How does an antibody grip a surface made mostly of polar and charged side chains? Such groups are comfortable in water, so each one buried needs a partner in return. That is the problem posed by a patch of helix and loop on our target, a pyridoxamine 5'-phosphate oxidase family protein from Eubacteriales Family XIII. Incertae Sedis.

Target sequence: MKEIINFLEQNKFGNLATSADGQPYVRPFEYGFKTDDGVFFYTSDDKAVYSQLQSNPKASFCATDENLTYVQLTGDVKFTDDKKYKDMMIQNSRNASKIYQSADNPQFKVFYMPHGHAMMHKHEGGYVCDENF

Starting antibody Fv: VH: EVQLQESGPSLVKPSQTLSLTCSVTGDSRKIYMFSWIRKFPGNKLEYMGYIFTKGTTNYHPSLKSRISITRDTSKNQYYLQLNSVTTEDTATYYCASLSSGVWGAGTTVTVSS VL: DIVLTQSPATLSVTPGDSVSLSCRASQSVKFRLHWYQQKSHESPRLLIKYTDELQSGIPSRFSGSGSGTDFTLSINSVETEDFGMYFCQQTFSTPYTFGGGTKLEIK

This is the structural model for those sequences.
Amino acid sequence: MKEIINFLEQNKFGNLATSADGQPYVRPFEYGFKTDDGVFFYTSDDKAVYSQLQSNPKASFCATDENLTYVQLTGDVKFTDDKKYKDMMIQNSRNASKIYQSADNPQFKVFYMPHGHAMMHKHEGGYVCDENF
Amino acid sequence: EVQLQESGPSLVKPSQTLSLTCSVTGDSRKIYMFSWIRKFPGNKLEYMGYIFTKGTTNYHPSLKSRISITRDTSKNQYYLQLNSVTTEDTATYYCASLSSGVWGAGTTVTVSS
Amino acid sequence: DIVLTQSPATLSVTPGDSVSLSCRASQSVKFRLHWYQQKSHESPRLLIKYTDELQSGIPSRFSGSGSGTDFTLSINSVETEDFGMYFCQQTFSTPYTFGGGTKLEIK
Repeated sequence: MKEIINFLEQNKFGNLATSADGQPYVRPFEYGFKTDDGVFFYTSDDKAVYSQLQSNPKASFCATDENLTYVQLTGDVKFTDDKKYKDMMIQNSRNASKIYQSADNPQFKVFYMPHGHAMMHKHEGGYVCDENF
Repeated sequence: EVQLQESGPSLVKPSQTLSLTCSVTGDSRKIYMFSWIRKFPGNKLEYMGYIFTKGTTNYHPSLKSRISITRDTSKNQYYLQLNSVTTEDTATYYCASLSSGVWGAGTTVTVSS
Repeated sequence: DIVLTQSPATLSVTPGDSVSLSCRASQSVKFRLHWYQQKSHESPRLLIKYTDELQSGIPSRFSGSGSGTDFTLSINSVETEDFGMYFCQQTFSTPYTFGGGTKLEIK
């Protein structure tokens, strides 16, 4: 798991997949951070991804580097209003800081995968790392 | 471009309420948060609190019992109310947009008998 | 409250000198440290946001660096218009706080 998290810290931008009514959706997304409680992300309550996750709280995140190594996280998601995690997101993301200014912004929503499946694939050599978290 | 301007009394008596207005003009469509900051004699700056345009506030804990920050979105105005003032509240008061770095010119308020 | 300590309190220089102003935080503020200039009878002017992001309209001789608890504002080749007060501010956690300032004055 340490290698996977280190990859995500160096490759924070990827894509988040969601689904609603059997239809898959995907968009660019930013990895936030990991704690013992799970893997954290953010969005706005006026975005389609927010509505999709409210109706079907399942997601997959994939980040890829220039060597075609990638990490995939898959799991159920939960939203949190806990000021601790909202503050941590603002403190760990320059983009979140610029968009929302503070954790008190009413449109600012934080969600996380408390558990899930993590996979890393290195294109050259065919290496695969596969872990539950 | 956005402009901020403070207005209100320059003299307030101890125990009274200080009320200031921040008038916002120009293009403020991308500004969501306004702050009140004061500068004491001796050049010490103190953050007082902020308000989001949708109404959510945050106050400095030392002021929490006597501060109120409000707004009137129809007038594009933001208000500071500080109750039970003392001579320690004598300062230059600024409204500011910290996200854009734009500050008002400031208004000096003296608290004196 | 996070205390920001600026040093030196006063810095006397000749135009053309390069200088560094220090801001130290009592605990980590990560990248959420900002720099302002304030000249006599003027409002504060934002120079640097988020440690190192130079603001529009600010001369490129200004730069910011640091992380966590130790931050520096640098001015390469000070000009006469640069004299005045400089403040750091953190927005890592509320209440937001300012440093006590550094006065940049002509030698």

All structures and binding effects here are computed predictions, not measurements. H: and L: mark the binder's heavy and light chains, and unprefixed residues belong to the target. Numbering is sequential along each chain. Each mutant is built on, and compared with, the baseline: the best design so far.

## Mutant 1

Problem: In CDR-H2, H:Phe52 rests against Asp104 and Asn105, while H:Asn58 grazes Asp104. Does H:F52T/H:N58L improve or worsen predicted binding?

Solution: It worsens it greatly. No reliable pose emerges, so new contacts cannot be read. Threonine may be too small to cover the loop as the ring does, but the swaps are not tested separately.

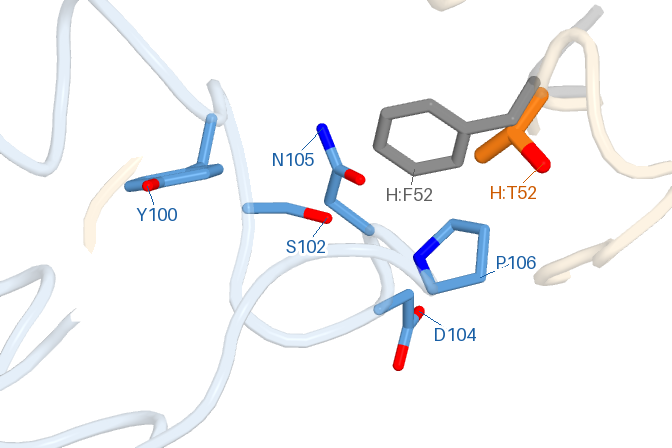
H:F52T near Asp104, Asn105 and Pro106, with the old side chain gray, the new one orange and target residues blue. Only one of the repeated predictions is pictured each time, with dashes for its possible hydrogen bonds; the discussion ignores those that don't recur across predictions.

## Mutant 2

Problem: In CDR-L1, L:Lys30 hydrogen-bonds to Asn92, and L:Phe31 lies across Gln91 through Arg94 and Ser97. Which way does binding move with L:K30N/L:F31Y?

Solution: Sharply downward, the prediction says, and the binder's placement becomes uncertain. Asparagine may lack lysine's reach, or tyrosine's hydroxyl may crowd a snug fit.

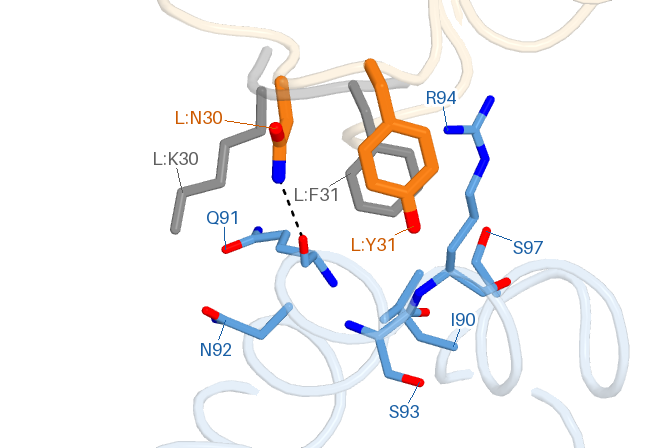
L:K30N/L:F31Y beside Ile90 through Arg94 and Ser97.

## Mutant 3

Problem: H:Tyr50 hydrogen-bonds to Ser102 and Asp104, and H:Thr56 touches Asp104. L:Arg32 leans on Ile90 and bonds to Ser97 and the Gln101 backbone. Would H:Y50N/H:T56N/L:R32Q compromise the binder's hold?

Solution: Yes, the predicted hold suffers badly. Without a trustworthy pose, we can only suspect that shortening hydrogen-bonding side chains on both chains leaves their partners out of reach.

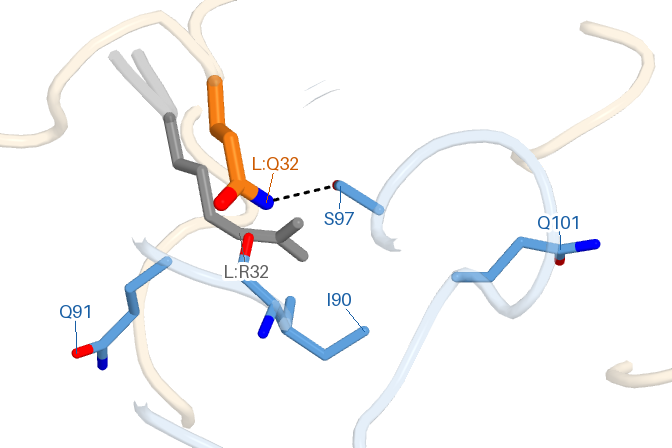
L:R32Q with Ile90, Gln91, Ser97 and Gln101.

## Mutant 4

Problem: L:Phe31 covers the stretch around Ser93. In CDR-L2, L:Tyr50 hydrogen-bonds with Arg94 and Ser97 and touches Lys98, while L:Asp52 forms a salt bridge with Arg94. How is binding affected by L:F31Y/L:Y50K/L:D52F?

Solution: Very negatively, as modelled, and no dependable arrangement appears. Charge is a plausible cause, since the mutant removes an acid and adds a lysine beside two positive target residues.

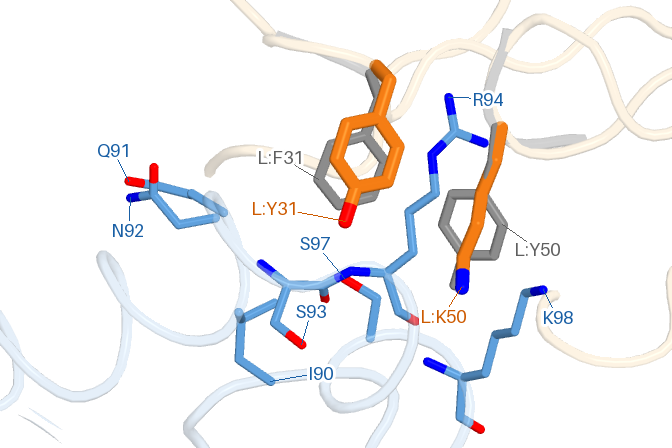
L:F31Y/L:Y50K near Arg94, Ser97 and Lys98.

## Mutant 5

Problem: H:Ser28 and H:Arg29 in CDR-H1 make no lasting target contact, while H:Thr56 sits against Asp104. Can H:S28L/H:R29K/H:T56V out-bind the baseline?

Solution: Yes, it is predicted to, and all three swaps carry forward. H:Val56 still meets Asp104, and the other two remain off the target. Valine resembles threonine in shape, so the hydroxyl seems dispensable, but the contacts do not explain the gain.

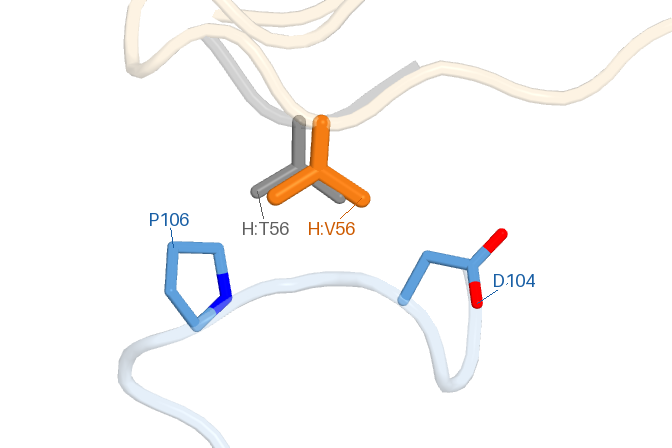
H:T56V beside Asp104 and Pro106.

## Mutant 6

Problem: H:Tyr50 bonds to Ser102 and Asp104, and L:Lys30 to Asn92. In CDR-L3, L:Phe92 touches Gln91 and bonds to it through the binder's backbone. Is H:Y50F/L:K30D/L:F92L a weaker or stronger partner?

Solution: Weaker, by computation. All three positions disengage, and contacts such as H:Val56 with Asp104 disappear. H:Tyr32 now meets Ile99, and H:Lys54 reaches Asp45 and Gln107. Losing polar anchors, including the tyrosine hydroxyl, probably lets the binder shift.

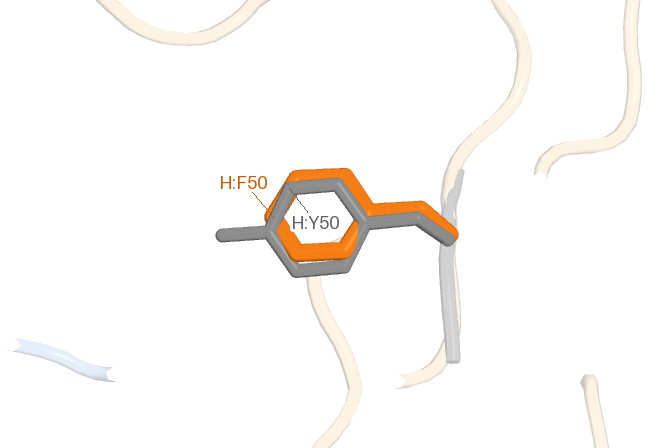
H:Y50F, with no target residue near enough to draw.

## Mutant 7

Problem: L:Lys30 bonds to Asn92, and L:Tyr96 in CDR-L3 just brushes Gln101 and Ser102. Does L:K30R/L:Y96L improve or worsen binding?

Solution: Predicted binding is far worse, with no credible pose to inspect. Arginine keeps the charge but is bulkier, and the lost tyrosine may support neighbouring loops. Either could matter.

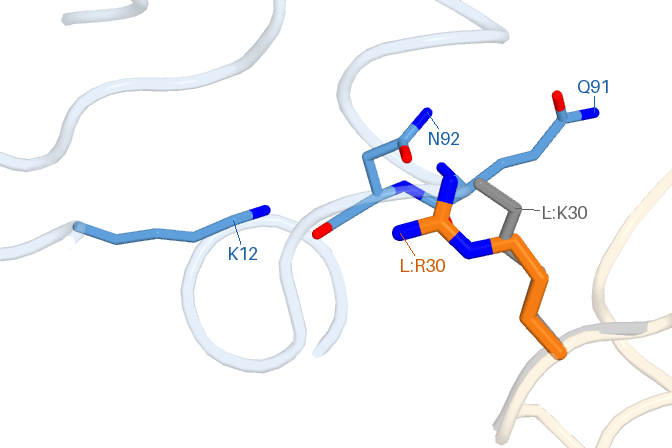
L:K30R with Lys12, Gln91 and Asn92.

## Mutant 8

Problem: Neither H:Ile31 in CDR-H1 nor H:Leu98 in CDR-H3 touches the target consistently. In which direction, if any, does H:I31L/H:L98E move binding?

Solution: Upward, in the prediction, and this becomes the baseline. H:Leu31 stays clear and H:Glu98 only skims Gln101. However, H:Tyr32 and L:Lys49 gain hydrogen bonds to Gln101, and H:Asn58 gains one to Asp104. Packing of H:Tyr50 against Ser102 and H:Ser99 against Gln101 lapses. The benefit seems indirect, perhaps from repositioned neighbours.

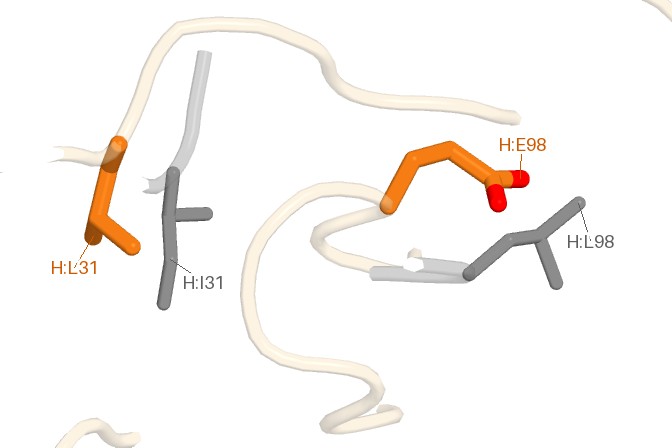
H:I31L/H:L98E, with no target residue within drawing range.

## Mutant 9

Problem: H:Tyr32 bonds to the Ile99 backbone and to Gln101, which it also lies against. L:Val29 has no regular target contact. Would H:Y32R/L:V29I loosen the hold?

Solution: Yes, a looser hold is expected. H:Arg32 keeps only the Ile99 bond, L:Ile29 adds no contact, and L:Lys49 loses its bond to Gln101. Arginine apparently replaces tyrosine as a donor but not as a flat surface for Gln101.

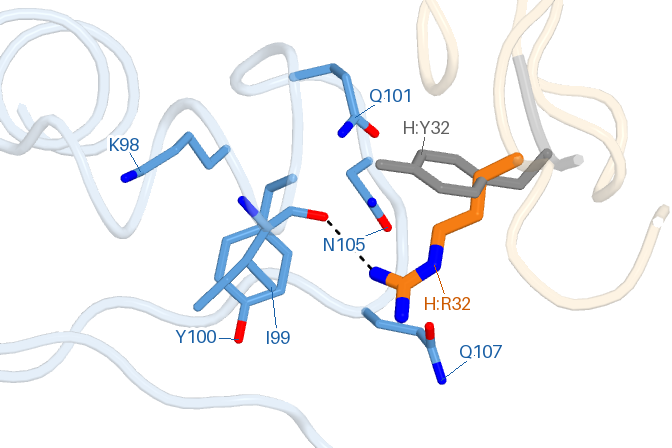
H:Y32R near Ile99, Tyr100 and Gln101.

## Mutant 10

Problem: H:Thr53 in CDR-H2 and L:Val29 in CDR-L1 both lack a stable target partner. How does H:T53Y/L:V29I affect binding?

Solution: Negatively, as computed. Neither new residue engages the target. H:Phe52 picks up Ser102, but H:Tyr32 loses its Gln101 hydrogen bond. Extra bulk may nudge the loops, and L:V29I, shared with the previous mutant, could contribute to both results.

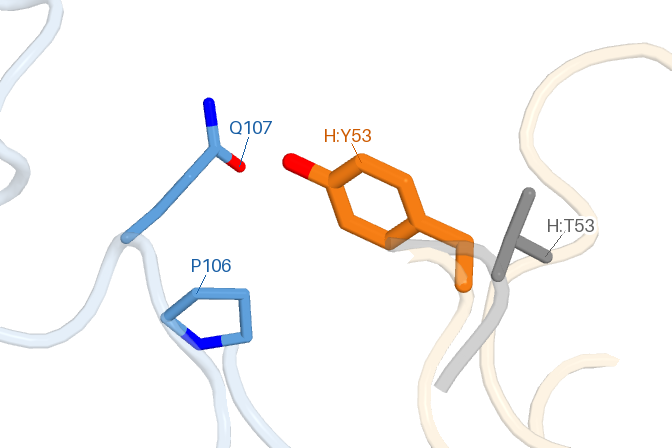
H:T53Y beside Pro106 and Gln107.

## Mutant 11

Problem: L:Arg32 spans Ile90, Ser97 and the Gln101 backbone, while L:Thr51 lightly touches Arg94. Can L:R32Q/L:T51I out-bind the baseline?

Solution: No, its predicted binding falls short. L:Gln32 keeps only the Ser97 bond, and L:Ile51 makes no lasting contact. L:Tyr50 adds a bond to Ser97, while L:Lys49 releases Gln101. Leaving Gln101 with fewer partners may be the cost.

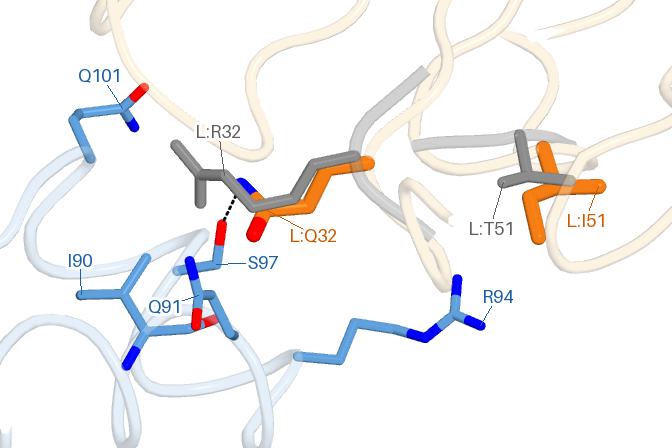
L:R32Q/L:T51I with Ile90, Arg94, Ser97 and Gln101.

## Mutant 12

Problem: H:Tyr32 holds Ile99 and Gln101, L:Phe31 covers Gln91 through Arg94 and Ser97, and L:Tyr50 engages Arg94, Ser97 and Lys98. Is H:Y32T/L:F31Q/L:Y50F a weaker or stronger partner?

Solution: Much weaker, according to the prediction. H:Thr32 loses contact, L:Gln31 scarcely reaches Arg94, and L:Phe50 keeps packing but loses its hydrogen bonds. The L:Lys49 bond to Gln101 also goes. Lost aromatic surface and lost polar pairing probably add up.

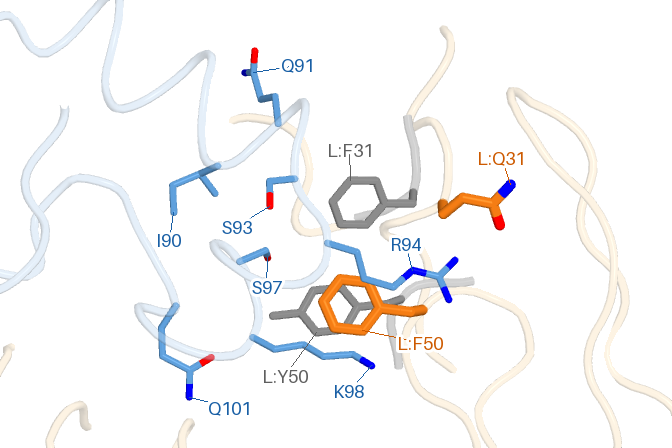
L:F31Q/L:Y50F near Gln91, Arg94, Ser97 and Lys98.

## Mutant 13

Problem: H:Phe52 lies along Asp104, Asn105 and Pro106, while L:Tyr50 meets Arg94, Ser97 and Lys98. Does H:F52N/L:Y50E improve or worsen modelled binding?

Solution: It worsens it severely, and the complex has no well-defined pose. Glutamate might seem suited to this positive helix, but any attraction apparently fails to repay the removal of two rings.

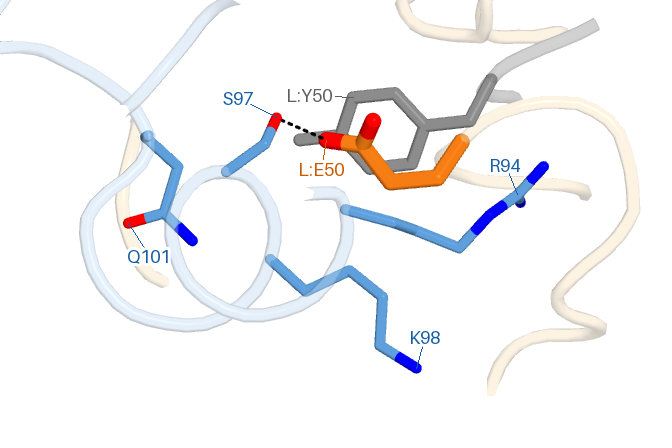
L:Y50E with Arg94, Ser97, Lys98 and Gln101.

## Mutant 14

Problem: L:Arg32 contacts Ile90, Ser97 and Gln101, and L:Asp52 pairs with Arg94. Which way does binding go with L:R32M/L:D52T?

Solution: Downward, as predicted. L:Met32 keeps only the nonpolar contact with Ile90, and L:Thr52 has no partner. L:Tyr50 gains a Ser97 bond, but H:Tyr32 and L:Lys49 lose theirs to Gln101. The missing salt bridge and poorly paired Gln101 are both plausible causes.

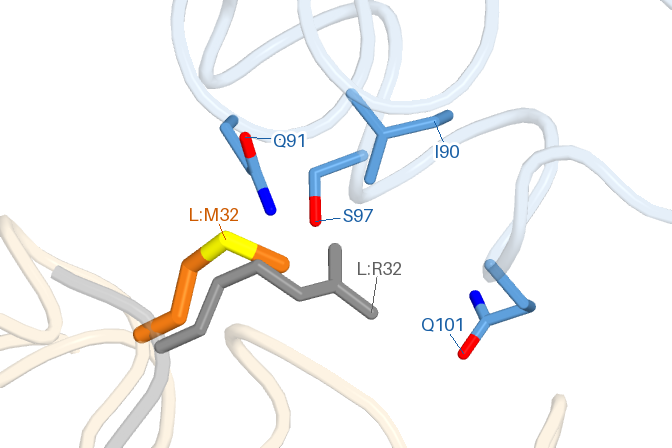
L:R32M beside Ile90, Gln91, Ser97 and Gln101.

## Mutant 15

Problem: H:Ser99 in CDR-H3 now has no consistent target contact, while L:Arg32 still reaches Ile90, Ser97 and the Gln101 backbone. Would H:S99R/L:R32A compromise the hold?

Solution: Unlikely; the predicted hold tightens, and both swaps are kept. L:Ala32 leaves the interface, but H:Arg99 lies against Gln101 and bonds to its backbone. H:Tyr50 regains its packing with Ser102, and L:Tyr50 adds a Ser97 bond, though L:Phe31 loses Ser97 and L:Lys49 loses Gln101. One arginine seems to take over from the other, a compensation absent from earlier L:Arg32 replacements. Neither swap is tested alone.

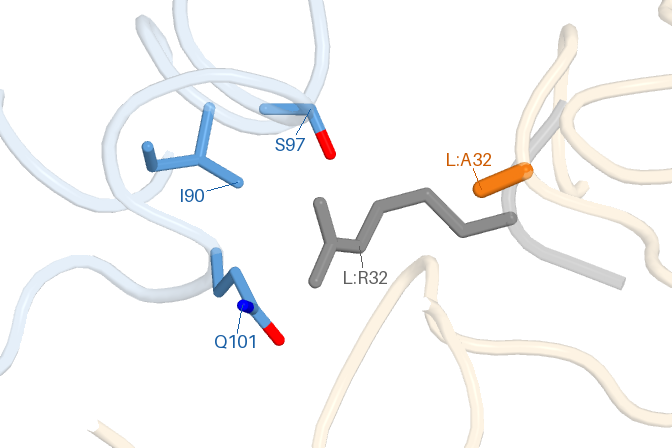
L:R32A with Ile90, Ser97 and Gln101.

## What the target wants

The best design is mutant 15, which carries H:S28L/H:R29K/H:I31L/H:T56V/H:L98E/H:S99R/L:R32A. It is predicted to bind far better than the start, with a confidently modelled interface.

Final sequence: VH: EVQLQESGPSLVKPSQTLSLTCSVTGDLKKLYMFSWIRKFPGNKLEYMGYIFTKGVTNYHPSLKSRISITRDTSKNQYYLQLNSVTTEDTATYYCASERSGVWGAGTTVTVSS VL: DIVLTQSPATLSVTPGDSVSLSCRASQSVKFALHWYQQKSHESPRLLIKYTDELQSGIPSRFSGSGSGTDFTLSINSVETEDFGMYFCQQTFSTPYTFGGGTKLEIK

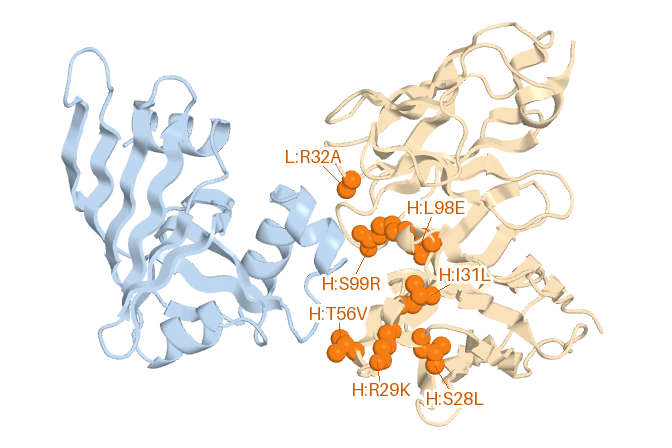
The whole final complex, with the target pale blue, the binder pale orange and side chains that differ from the start as orange spheres.

The predictions favor aromatic rings laid over this polar surface, with hydrogen bonds and charges around them. Along Gln91 to Lys98, that means phenylalanine at L:31 and L:92, tyrosine at L:50, lysine at L:30 for Asn92, and acids at L:52 and L:53 facing Arg94 and Lys98. Along Ser102 to Pro106, it means tyrosine at H:50 for hydrogen bonding, phenylalanine at H:52 for packing, and a compact residue such as valine at H:56.

Between these patches, the predictions favor surrounding Gln101 with H:Tyr32, H:Met33 and an arginine that reaches its backbone, best supplied here from H:99 with alanine at L:32. They disfavor trading the rings for small polar residues, making CDR-L2 more positive, and removing Gln101's partners without replacement. Because every mutant combines swaps, these preferences for individual positions remain inferences.